Scientist: A tryptophan lies among the helices of this site on SlyA, a transcriptional regulator from Alphaproteobacteria. The binder is a nanobody, numbered sequentially along its chain.

The target sequence: MSAQPMEHLFGFLLNDISRLMRARFDSQARKWGLNRSQWRVLVFLARSEGINQSGLAETIEVDRMTIGRMLDRLQASGWIERRPDVSDRRVHRLYLTKKARPLLDKMIVVANEVQEEALARLSVDDRDRLRGLLTVILDNMSALQAANDAAGARQAVRRSGDVD

The starting nanobody: EVQLVESGGGVVQPGGSLRLSCAASGFTFSKMYMSWVRQAPGKGPEWVSSINRLGNYTLYADSVKGRFTISRDNSKNTLYLQMNSLRPEDTALYYCARDFYFMYIYWTEYSSQGTLVTVSS

This is the structural model for those sequences.
Amino acid sequence: MSAQPMEHLFGFLLNDISRLMRARFDSQARKWGLNRSQWRVLVFLARSEGINQSGLAETIEVDRMTIGRMLDRLQASGWIERRPDVSDRRVHRLYLTKKARPLLDKMIVVANEVQEEALARLSVDDRDRLRGLLTVILDNMSALQAANDAAGARQAVRRSGDVD
Amino acid sequence: EVQLVESGGGVVQPGGSLRLSCAASGFTFSKMYMSWVRQAPGKGPEWVSSINRLGNYTLYADSVKGRFTISRDNSKNTLYLQMNSLRPEDTALYYCARDFYFMYIYWTEYSSQGTLVTVSS
């Protein structure tokens, strides 16, 4: 009766679709000499040029040693540069090089092509309905997360000795 | 060098219409998703509308649905925003922007210029 309930298929489908799309992009990125960790650094850095190494490591959720090695390889390949901070020379701020902009543009085009390929068999109406349904799910999960964060903050205040 | 040049803004009464244009150069326009973003005085940027590469899939902020229409002409490297039934709260500096969708990462890039739309009686 419920050998394949929708709830089991939903999580499986989301995970496998996401994995296959990533694998297709990673295949193209390797032709430019980039592994997944490296192209993630480039994309996040494109959003946040001038960020320091600690800030970038926090953003992409990797430890400091791992991010340092990634940045060393990207700098050696000419994709990024480190500049000392004006007010604290021990701090380095991270920037894309001139050479990196055309590469980033190519990466974005390929990522968009992968998305278009994934949706290629869907009509415009089906794509709109899919987006709407996924948005409902996203809104629900976001609301659940917000409720948990509020409950955690309330509990922390009571533990700190504040009258509540 | 990437250039996005907005035009078509102006002063209009409530209920009026304007058509914004954005001339694009320095990148392959037909391969990029594009957006309109606006910034009202004293507020942060607000996403208005987005369009895919072919122009056959469009998205709108709830505040503009049914009143605004995004379109593009890839042969002219031009993005458009048709704004109908304008309201005073639509008053803002309007920018066209390149959409960077990369898996679970999204951001926009737009010029510092924009085109000003003022809706006042």
């Amino acid at each position: 009766m419920s050998a394949q309930p929708m709830e089991h298929l939903f999580g499986f489908l989301l995970n496998d679709i996401s994995r296959l799309m990533r694998a297709r992009f990673d295949s193209q990125a390797r032709k430019w000499g980039l592994n997944r960790s490296q192209w993630r650094v480039l994309v996040f850095l494109a959003r946040s040029e001038g960020i320091n190494q600690s800030g970038l490591a926090e953003t992409i959720e990797v430890d400091r040693m791992t991010i340092g090695r990634m940045l060393d390889r990207l700098q050696a390949s000419g994709w990024i540069e480190r500049r000392p901070d004006v007010s604290d020379r021990r701090v380095h701020r991270l920037y894309l090089t001139k050479k990196a902009r055309p590469l980033l543009d190519k990466m974005i085009v390929v990522a968009n092509e992968v998305q278009e390929e994934a949706l290629a068999r869907l009509s415009v109406d089906d794509r709109d309905r899919l987006r709407g349904l996924l948005t409902v799910i996203l809104d629900n999960m976001s609301a659940l997360q917000a409720a948990n964060d509020a409950a955690g903050a309330r509990q922390a205040v009571r533990r700190s000795g504040d009258v509540d | 060098e990437v250039q996005l040049v907005e035009s078509g803004g102006g002063v209009v009464q409530p209920g009026g219409s304007l058509r914004l244009s954005c001339a694009a150069s320095g990148f392959t326009f037909s391969k990029m998703y594009m957006s309109w973003v606006r910034q009202a005085p004293g507020k942060g940027p607000e996403w208005v509308s987005s369009i895919n590469r072919l122009g056959n899939y469009t998205l709108y902020a709830d505040s503009v649905k049914g009143r605004f229409t995004i379109s593009r002409d890839n042969s002219k490297n031009t993005l458009y925003l048709q704004m109908n039934s304008l309201r005073p709260e639509d008053t803002a500096l309007y920018y066209c922007a390149r959409d960077f969708y990369f898996m679970y990462i999204y951001w926009t890039e737009y010029s510092s210029q924009g085109t000003l739309v003022t809706v006042s009686s």

How do they meet?

Colleague: All structures and outcomes here are computed predictions, not experimental measurements. That tryptophan, Trp39, belongs to a hydrophobic patch that receives the binder's Phe102. The binder's Ile105 and Trp107 lie against the target's Val43 and Arg47, while its Arg98 and Glu109 form salt bridges with the target's Asp105 and Arg101, respectively.

Scientist: What happens on mutating the binder's tyrosine 101 to histidine and tyrosine 106 to valine?

Colleague: Predicted binding is reduced, so the start remains the running best. Tyr101 only grazes the target's Ile108, Ala111 and Asn112, as Tyr106 does its Arg47. The variant cannot be placed reliably, and those faint contacts don't explain the loss.

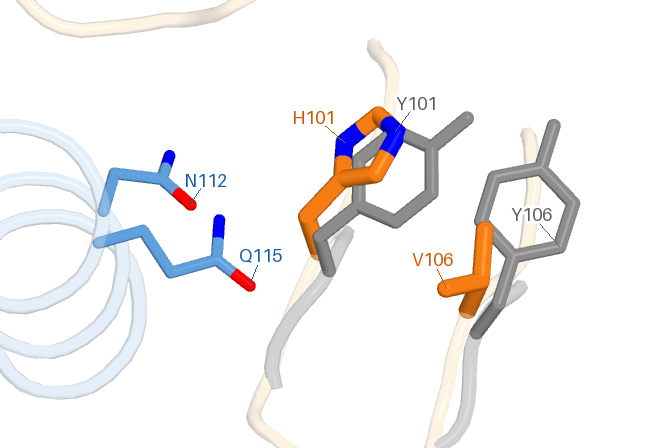
Tyrosine 101 to histidine and tyrosine 106 to valine, with old side chains gray, new ones orange, and target Asn112 and Gln115 blue. Each close-up shows one of several predicted models, with close polar atoms joined by dashes; the text goes by what most predictions agree on, which may be fewer bonds.

Scientist: And methionine 32 to phenylalanine?

Colleague: That is predicted to boost binding, and it carries forward. Methionine hardly reaches the target's Ile108 and Val109, whereas phenylalanine rests against both and against Asp105. The broad ring probably covers this largely nonpolar surface better. The binder's Lys31 also gains a salt bridge to target Glu113, and its Phe100 reaches target Leu104.

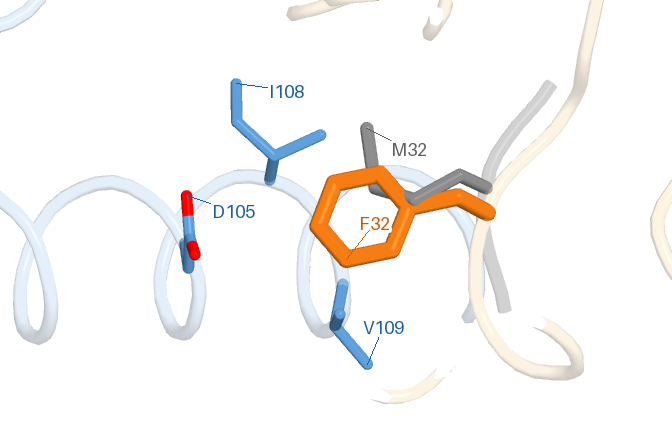
Methionine 32 to phenylalanine, with target Asp105, Ile108 and Val109.

Scientist: What about phenylalanine 100 to methionine?

Colleague: Predicted affinity rises, making this the running best. Both side chains touch the target's Leu104 and Ile108. The binder's Tyr101 gains a hydrogen bond to target Gln115, although its Lys31 and Arg53 lose salt bridges to target Glu113. Flexible methionine may let the loop settle more comfortably.

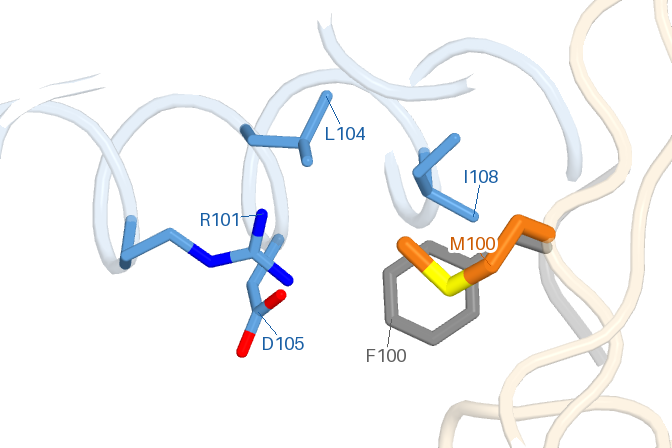
Phenylalanine 100 to methionine, with target Arg101, Leu104, Asp105 and Ile108.

Scientist: How does phenylalanine 27 to methionine fare?

Colleague: It is predicted to be harmful, so Phe27 stays. The ring just brushes the target's Asp105, and methionine makes no lasting contact. With so little interface involved, the ring may matter mainly for supporting its own loop.

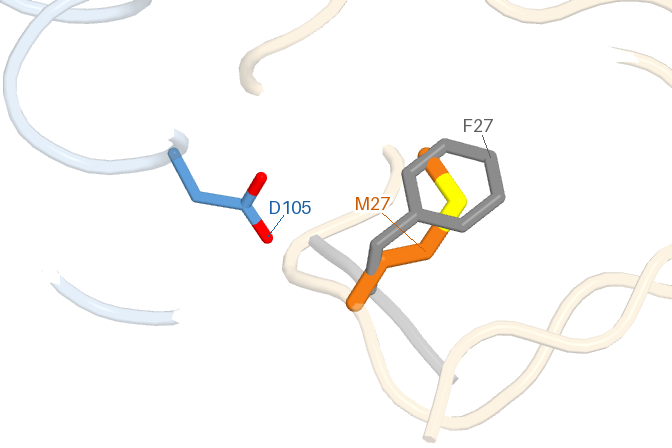
Phenylalanine 27 to methionine, with target Asp105.

Scientist: And aspartate 99 to tryptophan?

Colleague: Predicted affinity falls, and the mutation is dropped. Aspartate skims the target's Ile108, while tryptophan finds no steady partner. The binder's Met100 also loses target Leu104, and its Met103 loses target Phe25, suggesting that the bulk displaces the loop.

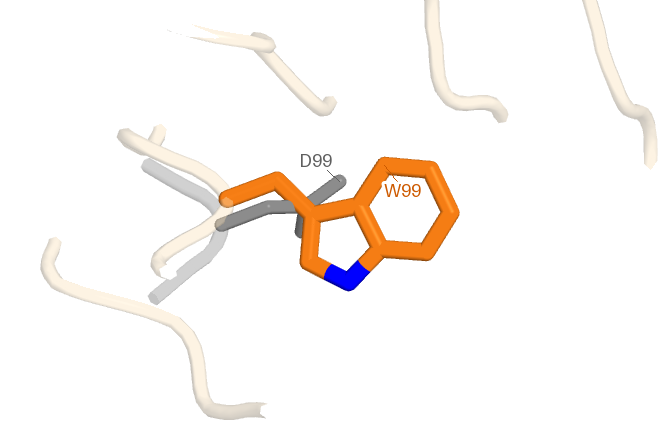
Aspartate 99 to tryptophan, with no target residue near enough to draw.

Scientist: What does tryptophan 107 to glutamine do?

Colleague: It is predicted to diminish binding sharply, so Trp107 remains. Its ring lies against the target's Val43, Ala46 and Arg47, and with glutamine no dependable bound arrangement emerges. A smaller, polar amide presumably cannot replace that broad surface.

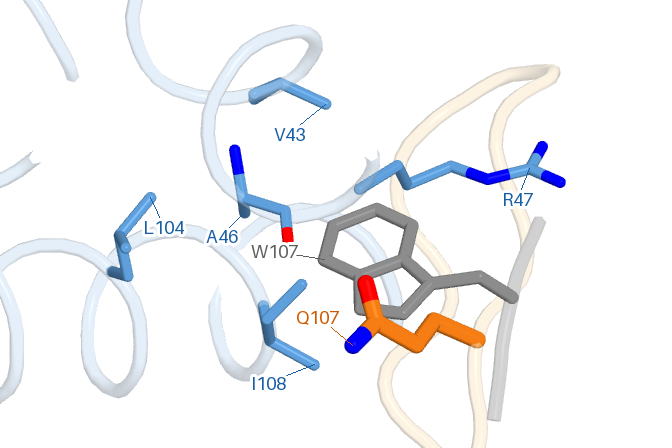
Tryptophan 107 to glutamine, with target Val43, Ala46, Arg47, Leu104 and Ile108.

Scientist: Suppose methionine 100 to phenylalanine comes with tryptophan 107 to histidine?

Colleague: Predicted binding is greatly reduced, and neither is kept. Of tryptophan's target partners, histidine retains only Arg47. Phe100 keeps the target's Ile108 but trades Leu104 for Ala46, and the binder's Phe102 loses target Ile108. Thinner hydrophobic packing may outweigh gains elsewhere, though this variant cannot divide the blame.

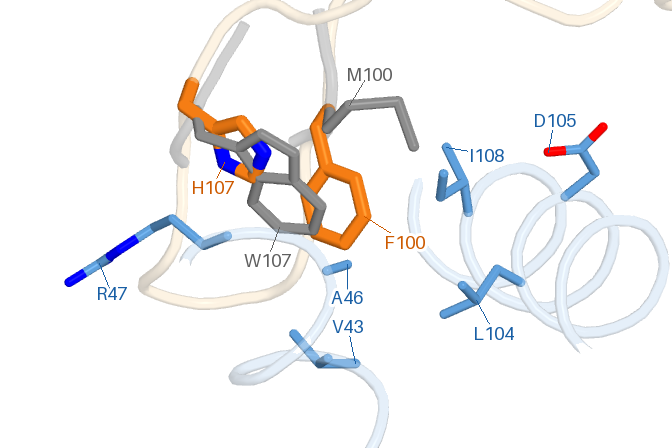
Methionine 100 to phenylalanine and tryptophan 107 to histidine, with target Val43, Ala46, Arg47, Leu104 and Ile108.

Scientist: And phenylalanine 102 to isoleucine?

Colleague: It is predicted to be harmless but no real help, so the running best keeps Phe102. Either residue touches the target's Phe25, Trp39, Val43, Met107, Ile108 and Ala111. Here a branched hydrophobic side chain appears sufficient. Additions elsewhere, including a hydrogen bond from binder Tyr104 to target Arg40, bring no net benefit.

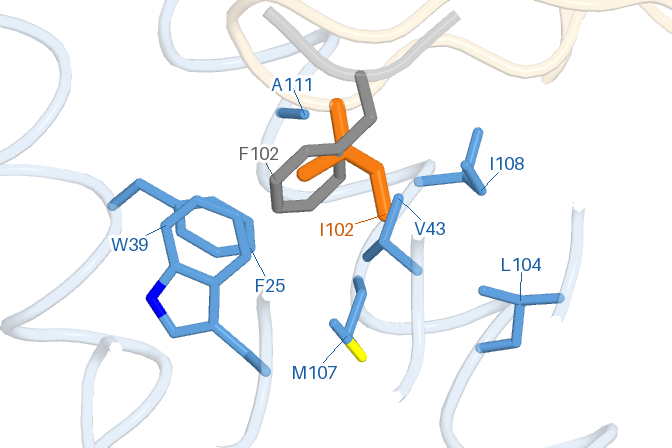
Phenylalanine 102 to isoleucine, with target Phe25, Trp39, Val43, Met107, Ile108 and Ala111.

Scientist: What about methionine 103 to valine?

Colleague: Predicted affinity falls, and valine is set aside. Methionine spans the target's Arg22, Phe25 and Trp39, but valine reaches only Trp39. It seems too short for this patch, and new contacts with the target's Asn112 and Glu116 don't compensate.

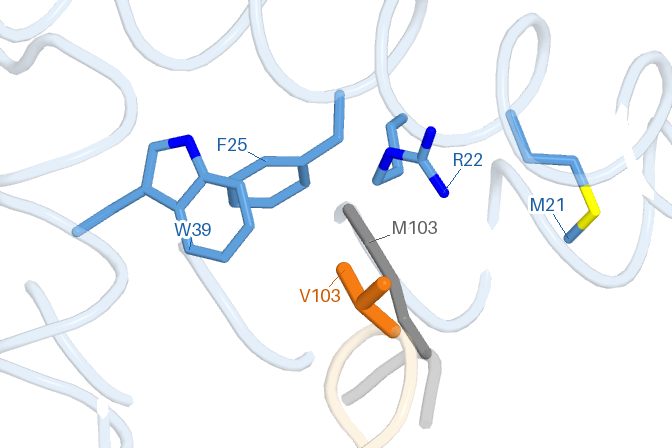
Methionine 103 to valine, with target Met21, Arg22, Phe25 and Trp39.

Scientist: How about phenylalanine 32 to proline with tyrosine 57 to arginine?

Colleague: The pair is predicted to be very harmful and is discarded. Phe32 covers the target's Asp105, Ile108 and Val109, while Tyr57 lies along its Val124, Arg127 and Asp128, hydrogen bonding to the aspartate. The variant's placement is uncertain. Proline might distort its loop, or arginine might be repelled by target Arg127, but neither effect is isolated.

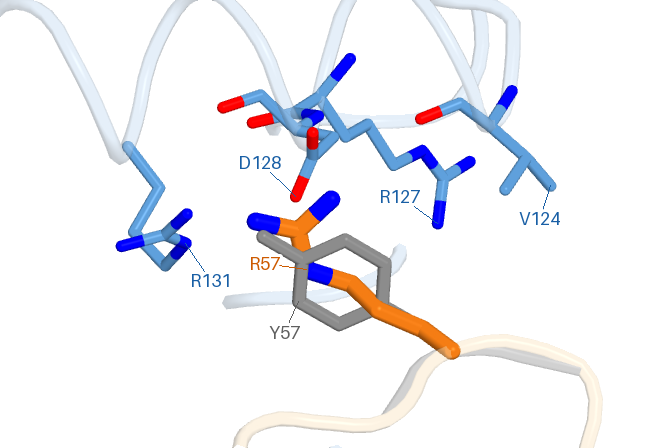
Tyrosine 57 to arginine, overlaid on the earlier design's pose, with target Val124, Arg127, Asp128 and Arg131.

Scientist: And tyrosine 33 to aspartate?

Colleague: That is predicted to diminish binding, so Tyr33 stays. Tyrosine touches the target's Asn112 and hydrogen bonds to its Glu116, whereas aspartate holds neither. Contacts with the target's Leu104, Gln115 and Arg131 also lapse. A short, negative side chain probably suits the glutamate's neighborhood poorly.

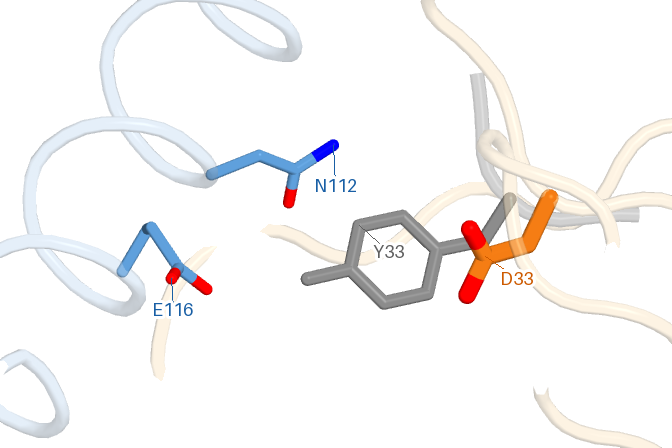
Tyrosine 33 to aspartate, with target Asn112 and Glu116.

Scientist: What comes of arginine 53 to glycine with methionine 103 to tryptophan?

Colleague: Predicted binding is improved, and both join the running best. On the target, Trp103 keeps Arg22 and Phe25, gives up Trp39, and adds Met21, Ala111 and Val114, with a hydrogen bond to Ala111's backbone. Gly53 forfeits arginine's salt bridge to target Glu116.

Elsewhere, the binder's Lys31 gains a backbone hydrogen bond to target Asn112 and a salt bridge to Glu113, and its Trp107 reaches target Leu104, while its Tyr33 loses target Asn112 and Glu116. Tryptophan's large ring and hydrogen bond donor plausibly suit this patch, but neither mutation can take the credit alone.

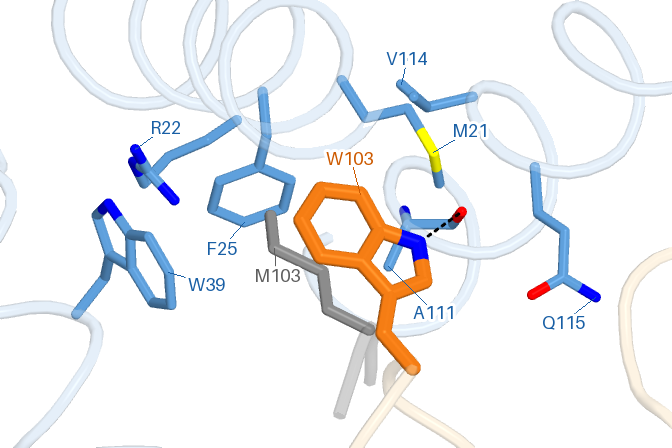
Methionine 103 to tryptophan, with target Met21, Arg22, Phe25, Trp39, Ala111 and Val114.

Scientist: And isoleucine 105 to valine?

Colleague: Predicted binding is essentially unchanged, and Ile105 is retained. Both sit against the target's Val43, Phe44 and Arg47, so isoleucine's extra carbon appears to add little.

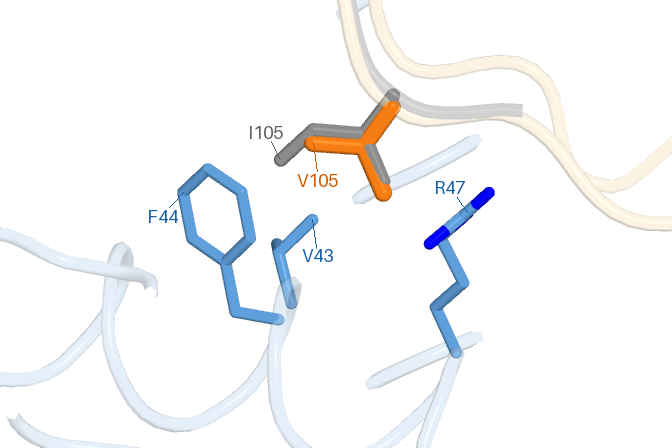
Isoleucine 105 to valine, with target Val43, Phe44 and Arg47.

Scientist: What about phenylalanine 27 to alanine with arginine 98 to tyrosine?

Colleague: Predicted affinity falls steeply, so the running best stands. Phe27 scarcely meets the target's Asp105, but Arg98 forms a salt bridge with it, despite lying near the like-charged target Arg101. The variant has no trustworthy placement. Losing that charge pair, the ring's support of its loop, or both could be responsible.

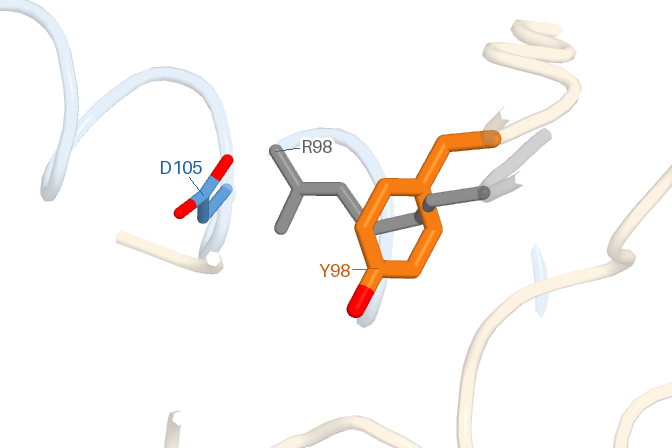
Arginine 98 to tyrosine, with target Asp105.

Scientist: And asparagine 52 to arginine with tyrosine 101 to asparagine?

Colleague: Together they are predicted to diminish binding greatly, and neither carries forward. Arg52 replaces a hydrogen bond to the target's Glu116 with a salt bridge, but brings positive charge near its Arg127. Asn101 only grazes target Gln115, where tyrosine both packs and hydrogen bonds. The binder's Tyr57 also loses target Arg127, and its Lys31 loses target Asn112. Repulsion and lost contacts may outweigh the new bridge.

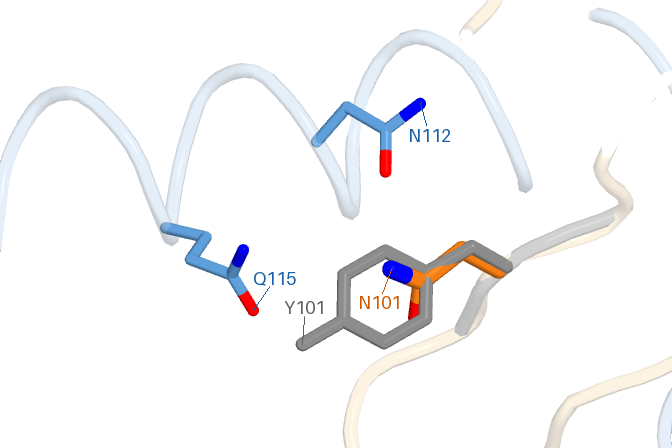
Tyrosine 101 to asparagine, with target Asn112 and Gln115.

Scientist: How does phenylalanine 102 to isoleucine fare in the present running best?

Colleague: Here it is predicted to be harmful, so Phe102 stays. Isoleucine again touches the same target residues as phenylalanine. However, the binder's neighboring Trp103 loses its packing and hydrogen bond with target Ala111, while picking up target Trp39. Since this mutation is tolerated alongside the binder's Met103 and Arg53, phenylalanine may help position the tryptophan.

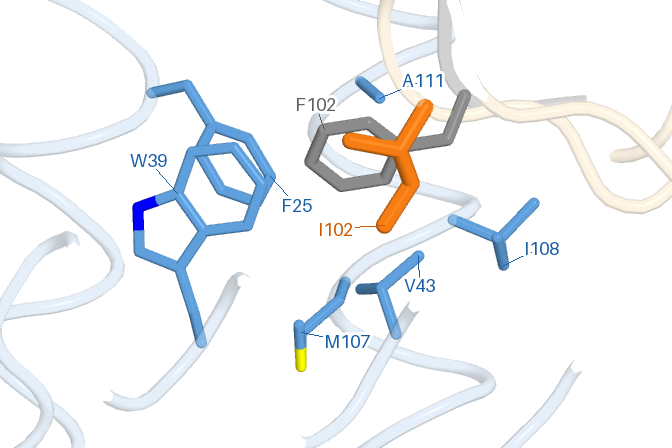
Phenylalanine 102 to isoleucine, with target Phe25, Trp39, Val43, Met107, Ile108 and Ala111.

Scientist: And tryptophan 107 to glycine?

Colleague: Predicted binding is severely reduced, and glycine is rejected. Tryptophan now bridges the target's Ala46, Arg47 and Leu104, and without it the nanobody cannot be positioned with confidence. As with glutamine and histidine, the likely problem is lost hydrophobic surface.

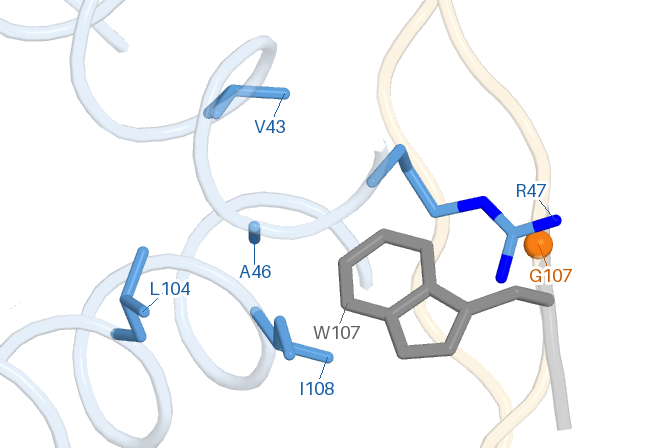
Tryptophan 107 to glycine, with target Val43, Ala46, Arg47, Leu104 and Ile108.

Scientist: What does lysine 31 to phenylalanine do?

Colleague: It is predicted to be very harmful, so Lys31 remains. Phenylalanine still touches the target's Val109, but the salt bridge to its Glu113 and the backbone hydrogen bond to its Asn112 disappear. This spot appears to prefer a flexible, positive side chain to a nonpolar ring.

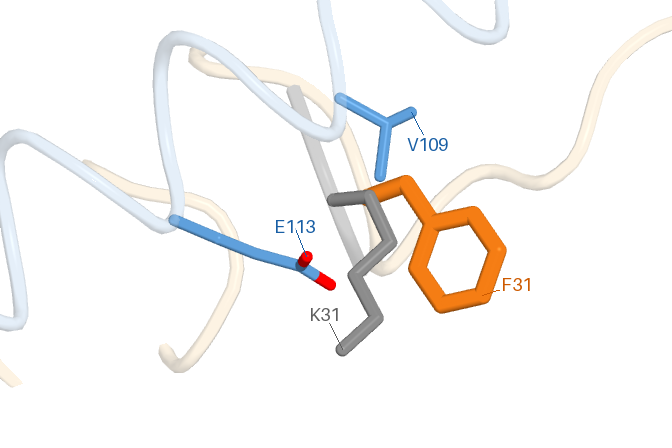
Lysine 31 to phenylalanine, with target Val109 and Glu113.

Scientist: Which design is best overall?

Colleague: The one combining methionine 32 to phenylalanine, arginine 53 to glycine, phenylalanine 100 to methionine and methionine 103 to tryptophan. Its predicted binding is far better than the start's, and its interface is modelled with confidence.

Its sequence: EVQLVESGGGVVQPGGSLRLSCAASGFTFSKFYMSWVRQAPGKGPEWVSSINGLGNYTLYADSVKGRFTISRDNSKNTLYLQMNSLRPEDTALYYCARDMYFWYIYWTEYSSQGTLVTVSS

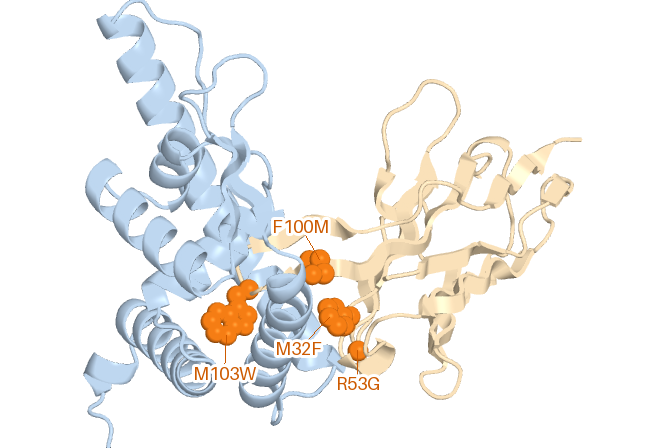
The final complex, with the target pale blue, the binder pale orange, and side chains that differ from the start as orange spheres.

Scientist: So what does this target want from a binder?

Colleague: The predictions favor large hydrophobic side chains against its helices. The binder's Phe102 and Trp103 cover the patch around target Phe25 and Ala111, though Trp103 is only assessed together with Gly53. Its Trp107 spans target Ala46, Arg47 and Leu104, and its Phe32 and Met100 meet target Ile108. Bigger isn't always better: binder position 100 prefers methionine to phenylalanine, and 105 accepts valine or isoleucine.

Around that core, they favor matched polar partners, most clearly binder Lys31 with target Glu113. The binder's Arg98, Tyr101, Asn52 and Tyr57 pair with the target's Asp105, Gln115, Glu116 and Asp128, respectively, although the evidence for those comes from double mutations.

On the binder, they argue against shrinking Trp107 or Phe27, and against valine at 103, isoleucine at 102 beside Trp103, tryptophan at 99, aspartate at 33, and a nonpolar ring in place of the charge at 31.